Q: A phenylalanine sits in a loop of this bacterial DUF5655 domain-containing protein, between a helix and a strand. How does a nanobody meet it?

The target is: MSDSNATQTRLEIISDRTKDAHARIQQDFQSINPVVGLNRRMRNVGFPVDTITIDCLQTRRRIIILLNDETPETVQYQFAFKDKDPSSEFKTIQFNELTEQMLYDWIVSYFSSDKN

The starting nanobody is: QVQLQESGGGLVQAGGSLRLTCALSERAASKYWHGWFRQPPGKEREFVASLIRSSGRTHYTDSVKGRFTISRDNAENTLYLQMNSLKTEDTAVYYCAAAPEGYILTSERRAYWGQGTQVTVSS

This is the structural model for those sequences.
């Protein structure tokens, strides 16, 4: 039997959740238009990690999401900046806690400015 | 204070063996990822082998698989590259490196590097 019926990968699941949050953001806000990127290149040097970036071009803010094969139950993330190296401190949550709604809330709060 | 220092390079005949050593400072030793790169004459620096500190998971470029072994001595904060069945194509400056888990880019400035050690394999 071929593997064509394999379960959806963690990268595909988070990418779909991010796409859905993005679509809602575009409906709800004219000033927030995030750009989503996927990167698997760290695997070429032995990091077992996929990366998702969500960028706000206006504020230069970046949300970084790491999917590490060695910790499949969790997701690491950081609120960062596109033009700066990320810090060494990533926060960790459970994979199933990173819902489409949480991604929506992150995008709205981090990309809308940090004023009161 | 992230410091790495390679040693153990030299001249060796094809088919021979050599073990490279990388002394790691405490800050370097604590990093998530450790690895070896090499720069052959007139070529760009290329990946050789890596080791994930927490799991012991290793990864090798295809041309060295089965001939080279990366390992680590946690008590001595030392990273090794055992190179067997050496070929003239293995001639290069070898660099050890360390990086934290959160580095998602392949930029060399995000990894910490040693000074390099020359390995020359003669026919």

A: Every structure and binding outcome here comes from computation, not experiment. Numbering runs sequentially along each chain, without an antibody scheme. That phenylalanine is target F47, and binder Y32 and W33 in CDR1 lie against it. Binder W33 and S50 hydrogen bond to the backbone of target V45, while the binder's own framework F37 and F47 touch that valine. CDR2 meets target G46, P48 and E70, and E101 in CDR3 hydrogen bonds to target N68.

Q: Is binding better after the binder mutations S50G and R110Y, or not?

A: It's predicted to be worse, so the start remains the running best. Glycine in CDR2 lacks the hydroxyl that bonds to target V45, and Y110 in CDR3 gives up arginine's faint contact with target D85 and P86. The binder shifts, and its F37 leaves V45.

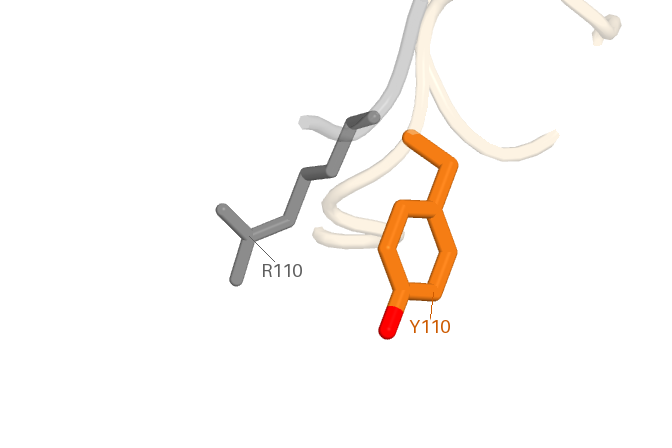
R110Y is shown with the old binder laid onto the new pose, old side chain gray and new orange, with no target residue (otherwise blue) near enough to draw. Only one of the repeated predictions is pictured each time, with dashes for its possible hydrogen bonds; the description keeps to bonds found in a majority of the models.

Q: What happens to affinity when E101Y and L105E enter CDR3?

A: Predicted affinity rises, and this becomes the running best. Y101 keeps the bond to target N68, adds one to Q76, and rests against L66 and Q76. Position 105 only grazes target M42 either way. A ring with a polar tip plausibly suits these partly greasy, partly polar strands, though neither mutation is tested alone.

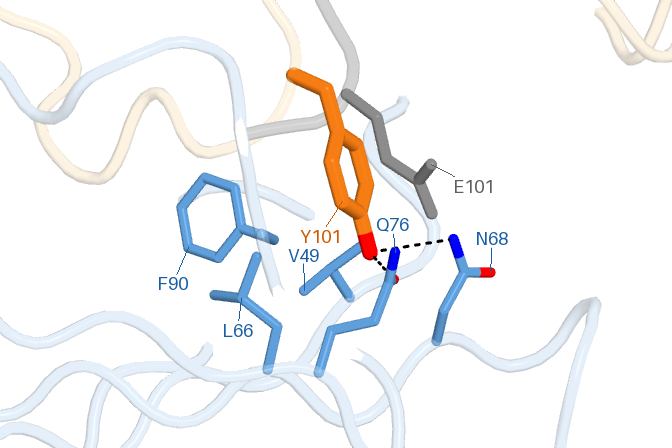
E101Y is shown with target V49, L66, N68, Q76 and F90.

Q: After W33Y, I52H and Y103V, does it bind more or less avidly?

A: Far less avidly, the prediction suggests. In the running best, W33 holds target V45 and F47, I52 in CDR2 meets target P48, and Y103 in CDR3 covers target M42 and F47. The variant can't be placed reliably, so lost hydrophobic coverage is only a possible cause.

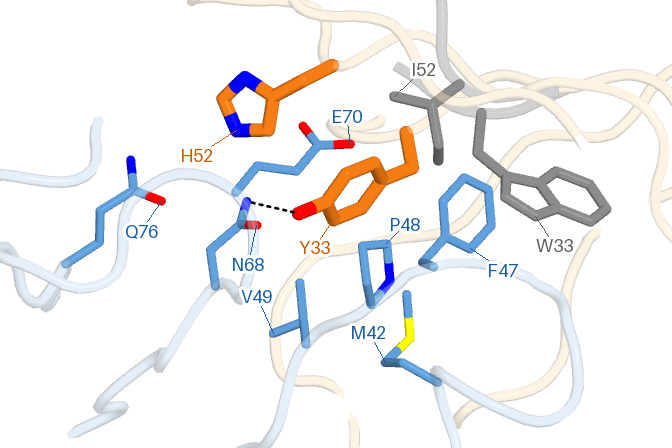
W33Y and I52H are shown with target M42, F47, P48 and E70.

Q: Do H59S and Y101H make binding better, or not?

A: They make it much worse in the model. In CDR2, S59 hardly reaches target G46, where histidine sits snugly. H101 still bonds to target N68 and Q76 but loses tyrosine's packing against L66 and Q76, and binder S50 loses its backbone bond. Polar contacts at 101 may not be enough.

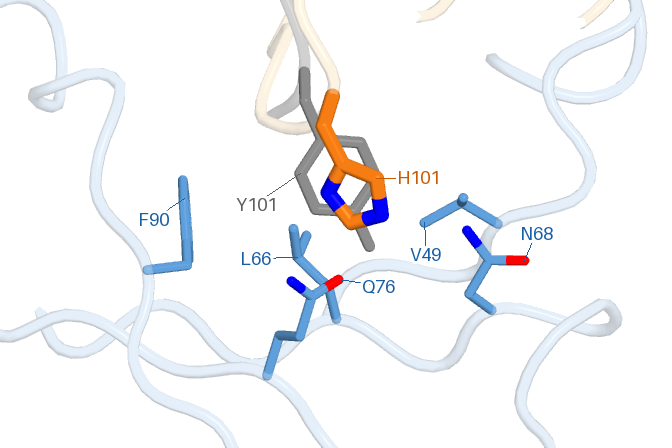
Y101H is shown with target L66, N68 and Q76.

Q: How does affinity respond to W33F, S50H and Y103S?

A: Computed affinity falls steeply, with no dependable docking. Phenylalanine lacks the ring NH that W33 can offer target V45, histidine may crowd S50's place at that same backbone, and serine has little with which to cover target M42 and F47.

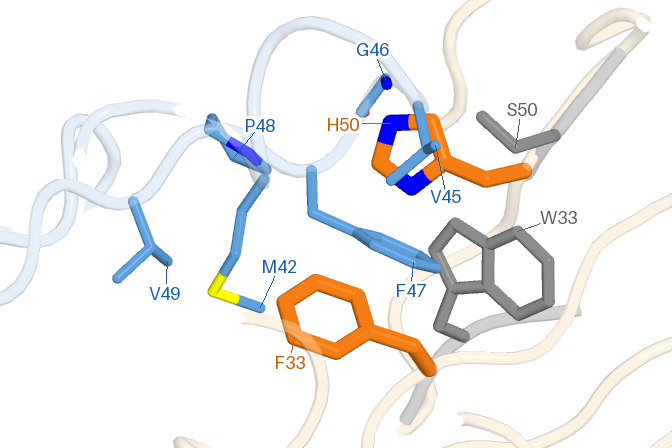
W33F and S50H are shown with target V45, G46 and F47.

Q: With W33E, S55L and P100Q, is binding more or less avid?

A: Much less, by prediction, and the new contacts are uncertain. Glutamate puts a charge where tryptophan meets target F47, and leucine in CDR2 can't reproduce serine's hydrogen bond to target E70. P100 only brushes target F47, but might help shape CDR3.

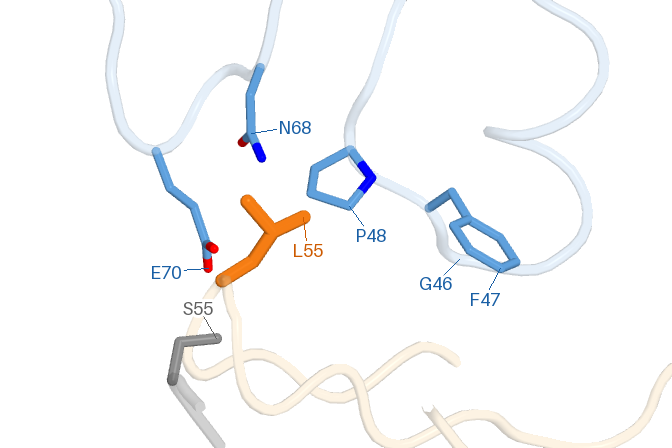
S55L is shown laid onto the earlier design's pose, with target P48, N68 and E70.

Q: Is binding better after W33T and I52L?

A: No, it's predicted to be far worse, and no trustworthy complex emerges. Threonine is probably too short to span target V45 and F47 as tryptophan does. Leucine alters the branching next to target P48, but its effect can't be separated.

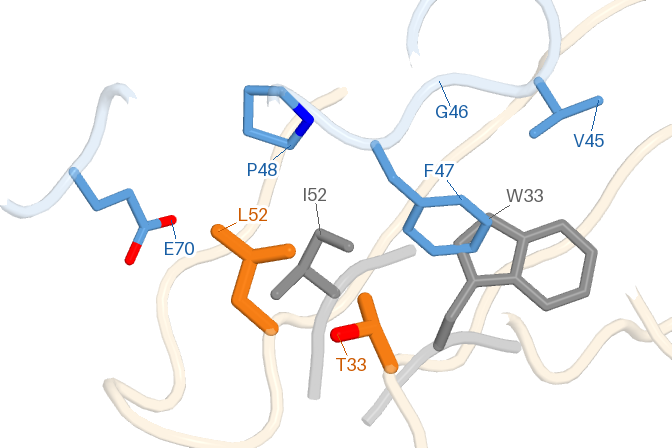
W33T and I52L are shown with target V45, F47 and P48.

Q: What do S50K, H59Y and Y101I do to affinity?

A: Modelled affinity drops sharply, leaving the binder's placement unresolved. Larger side chains may fit poorly where S50 and H59 meet target V45 and G46, and isoleucine can't make tyrosine's hydrogen bonds to target N68 and Q76.

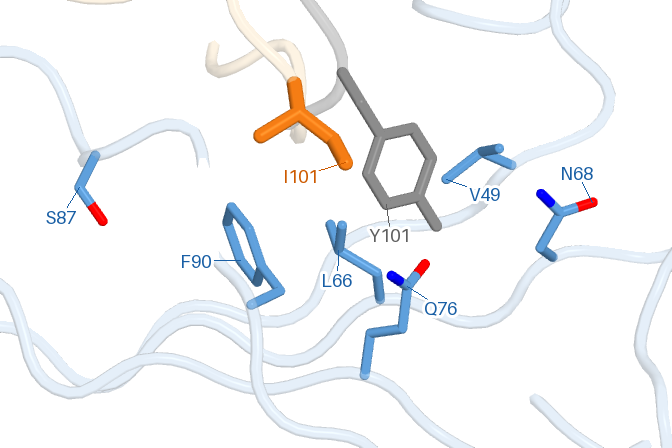
Y101I is shown with target V49, L66, N68 and Q76.

Q: After S55T and P100T, does the binder hold more or less avidly?

A: Far less avidly, according to the prediction. T55 keeps the bond to target E70 and also presses against it, while T100 skims target F47, as proline does, plus S88. Binder R57 leaves target P48, and binder E105 gains a salt bridge to target R41. These contacts don't explain so large a loss.

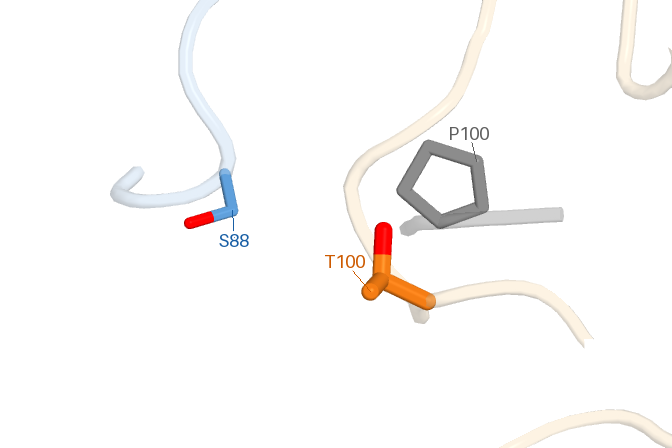
P100T is shown with target S88.

Q: Does binding improve with Y32W, S50G and T106W, or not?

A: It's expected to be much worse, with no credible bound arrangement. The ring facing target F47 grows, the hydroxyl serving target V45 disappears, and bulk arrives at a CDR3 position with no lasting target contact. Any of these could contribute.

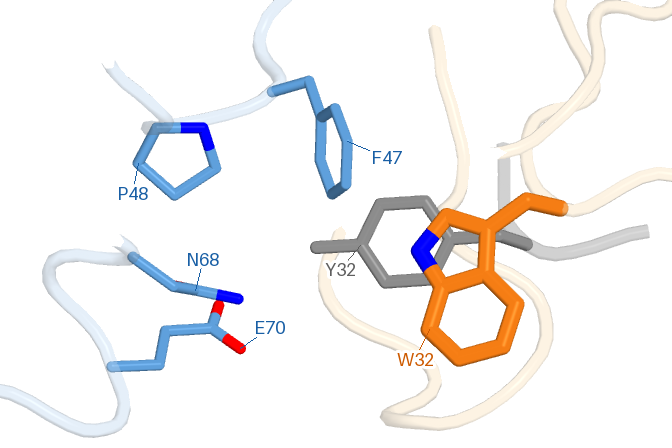
Y32W is shown with target F47, P48, N68 and E70.

Q: What happens to affinity with W33F and E105F?

A: Predicted affinity falls a long way. F33 lies against target V45 and F47 but makes no backbone bond. F105 trades a glancing contact with target M42 for packing against V45. The binder moves, and its I52 loses target P48. Hydrophobic contact seemingly can't replace tryptophan's hydrogen bond, though E105F may share the blame.

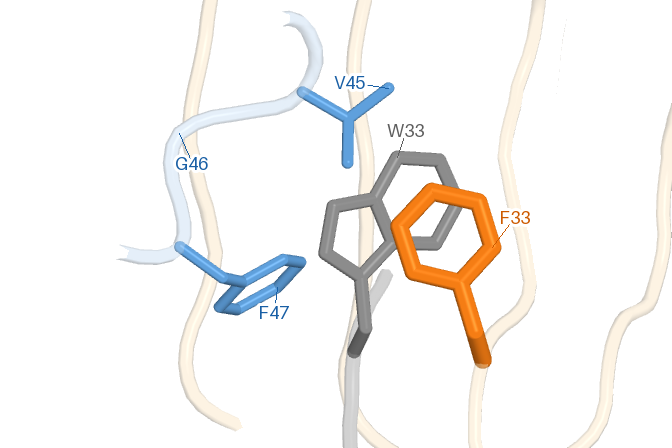
W33F is shown with target V45, G46 and F47.

Q: Is the variant with S50F and Y101V more or less avid?

A: Much less avid in the model, which settles on no reliable geometry. Phenylalanine can't supply serine's bond to target V45 and may crowd it. Valine lacks both tyrosine's reach toward target L66 and its hydroxyl for N68 and Q76.

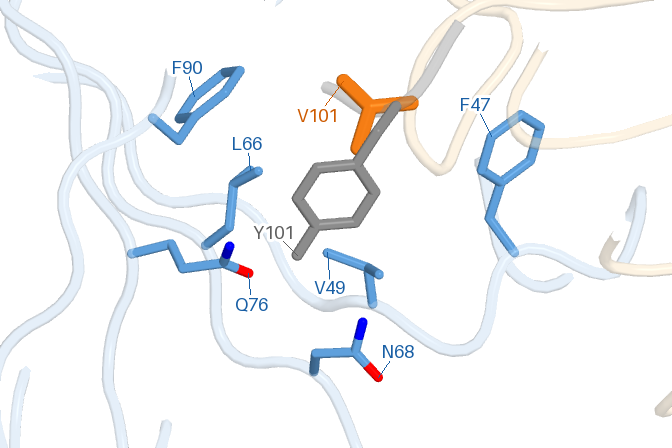
Y101V is shown laid onto the earlier design's pose, with target L66, N68 and Q76.

Q: Is binding better after I104F, T106S and R109S in CDR3?

A: No, computed binding is far worse. Where I104 meets target T51, F104 instead meets M42 and bonds through its backbone to R41. S106 now grazes target R41, and position 109 stays unengaged. Binder R57 loses target P48, and Y101 its bond to target N68. The larger ring may draw CDR3 from the strands toward the helix.

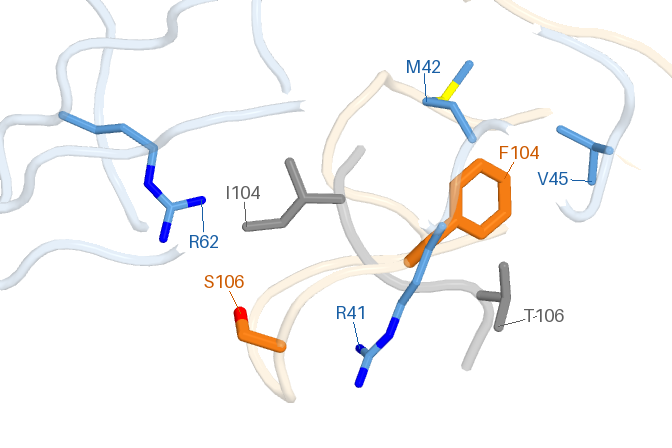
I104F and T106S are shown with the old binder laid onto the new pose, beside target R41, M42, V45 and R62.

Q: Where does affinity go with I52V and Y103F?

A: Sharply down, by prediction. Position 52 switches from target P48 to F47, and 103 from target M42 and F47 to T53, I64 and P86. The binder resettles, its H59, E105 and Y112 gaining target V45, R41 and D85 respectively. But S55 loses its bond to target E70, and Y101 its packing against target Q76. Even small trims can apparently rearrange this interface.

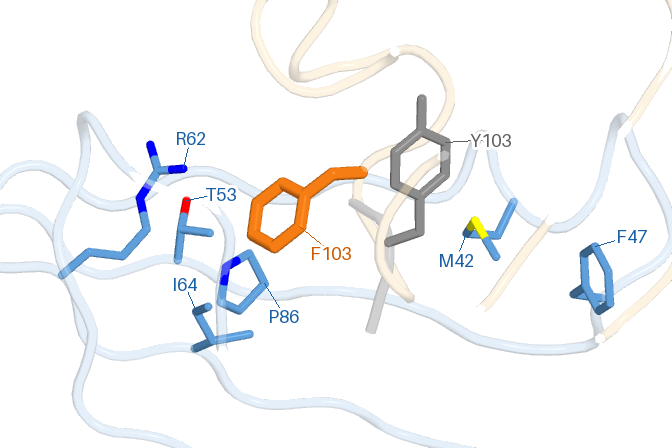
Y103F is shown with target M42, F47, T53, I64 and P86.

Q: After Y32F, R57T and I104P, does it bind more or less avidly?

A: More avidly, the prediction suggests, and these join E101Y and L105E in the running best. P104 keeps isoleucine's contact with target T51 and adds M42, F47 and V49. F32 extends from target F47 to P48 and E70, while T57 in CDR2 gives up P48 and only brushes E70. Binder I52 and S54 gain target E70, and H59 gains target V45, although Y101 loses its bond to target N68. Proline may brace CDR3 against the hydrophobic patch, but the credit belongs to the set.

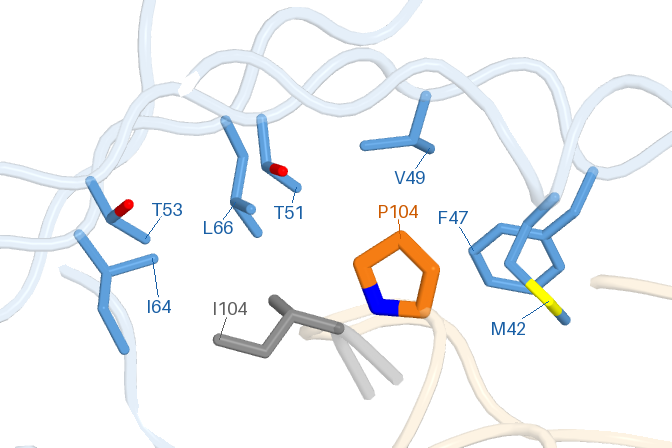
I104P is shown with target M42, F47, V49 and T51.

Q: Are P100E, Y101W and R110Q better for binding, or not?

A: They're predicted to be much worse, and the new contacts can't be trusted. P100 and R110 only skim target F47 and S88 respectively, whereas Y101 nestles among target V49, L66, N68 and Q76, bonding to the last. Tryptophan may fit badly there, and losing proline may loosen CDR3.

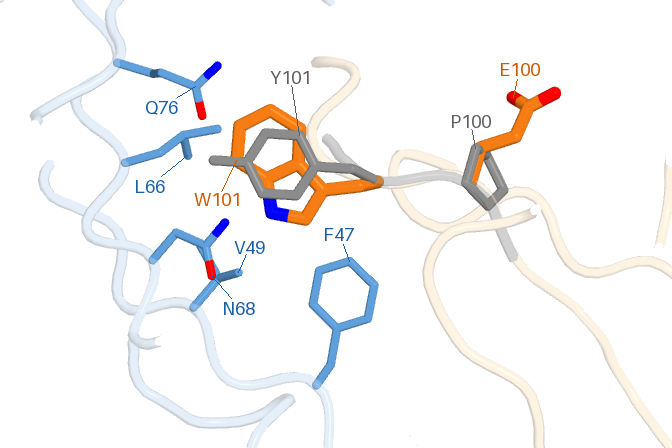
Y101W and P100E are shown laid onto the earlier design's pose, with target F47, V49, L66 and Q76.

Q: What becomes of affinity with S54D and E105I?

A: Modelled affinity falls heavily. S54 in CDR2 hydrogen bonds to target E70, and E105 to target N39, but neither replacement keeps a stable contact. Aspartate is probably repelled by E70, and isoleucine has no polar group. Binder Y101 also loses target V49, and Y103 loses target T51 and R62. A new salt bridge from binder R110 to target D85 doesn't compensate.

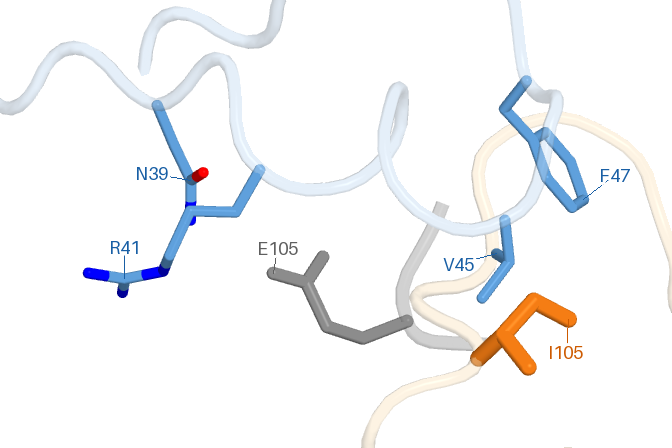
E105I is shown with target N39, R41, V45 and F47.

Q: With F32S and S50L, is binding more or less avid?

A: Far less avid, as computed, without a convincing bound position. Serine removes the ring lying against target F47, P48 and E70, and leucine replaces the hydroxyl at target V45 with bulk. Both plausibly weaken the grip on this loop.

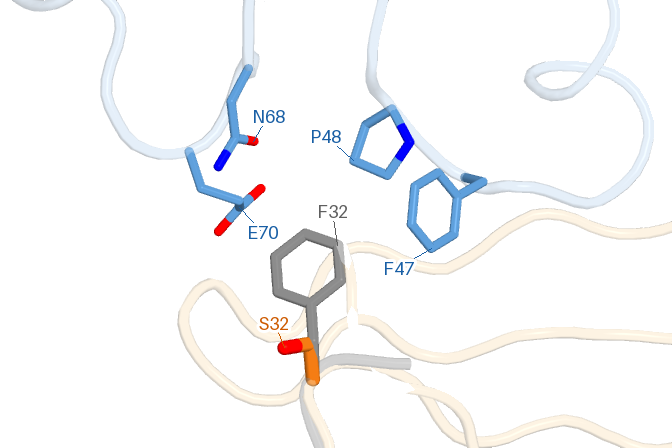
F32S is shown laid onto the earlier design's pose, with target F47, P48, N68 and E70.

Q: Which design comes out best overall?

A: The one carrying Y32F, R57T, E101Y, I104P and L105E. It's predicted to bind far better than the start, and its interface is modelled with confidence.

Its sequence is: QVQLQESGGGLVQAGGSLRLTCALSERAASKFWHGWFRQPPGKEREFVASLIRSSGTTHYTDSVKGRFTISRDNAENTLYLQMNSLKTEDTAVYYCAAAPYGYPETSERRAYWGQGTQVTVSS

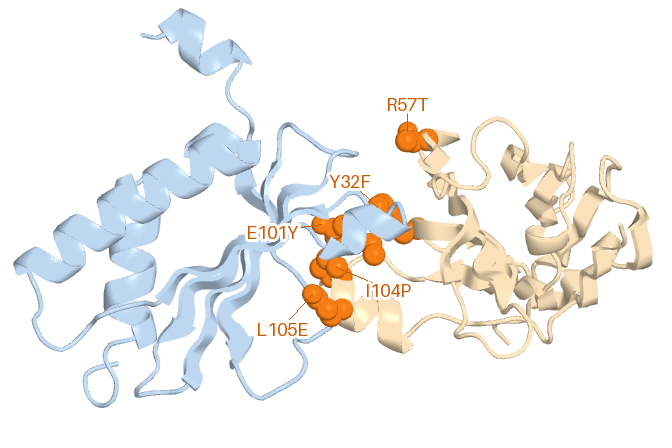
The whole final complex is shown with the target pale blue, the binder pale orange, and side chains that differ from the start as orange spheres.

Q: So what does this target want from a binder?

A: Every variant combines mutations, so preferences at single positions are inferences. The predictions favor hydrophobic cover around target F47 and P48: aromatic F32 and W33, branched I52, and compact P104, which also reaches target M42, V49 and T51. They favor hydrogen bond donors for the backbone of target V45, tryptophan at 33 and a small serine at 50, with binder H59 alongside bonding to the backbone of target N44.

On the strands they favor tyrosines that both pack and hydrogen bond, Y101 at target L66 and Q76, and Y103 at target I64 and R62. Around the edge they favor polar partners: S54 and S55 for target E70, E105 for target N39, and R109 for target D85.

They argue against replacing W33, enlarging or removing the side chain at 50, giving up either of those tyrosines, or placing an acid beside target E70. They also give little reason to chase new peripheral salt bridges at the cost of existing packing and hydrogen bonds.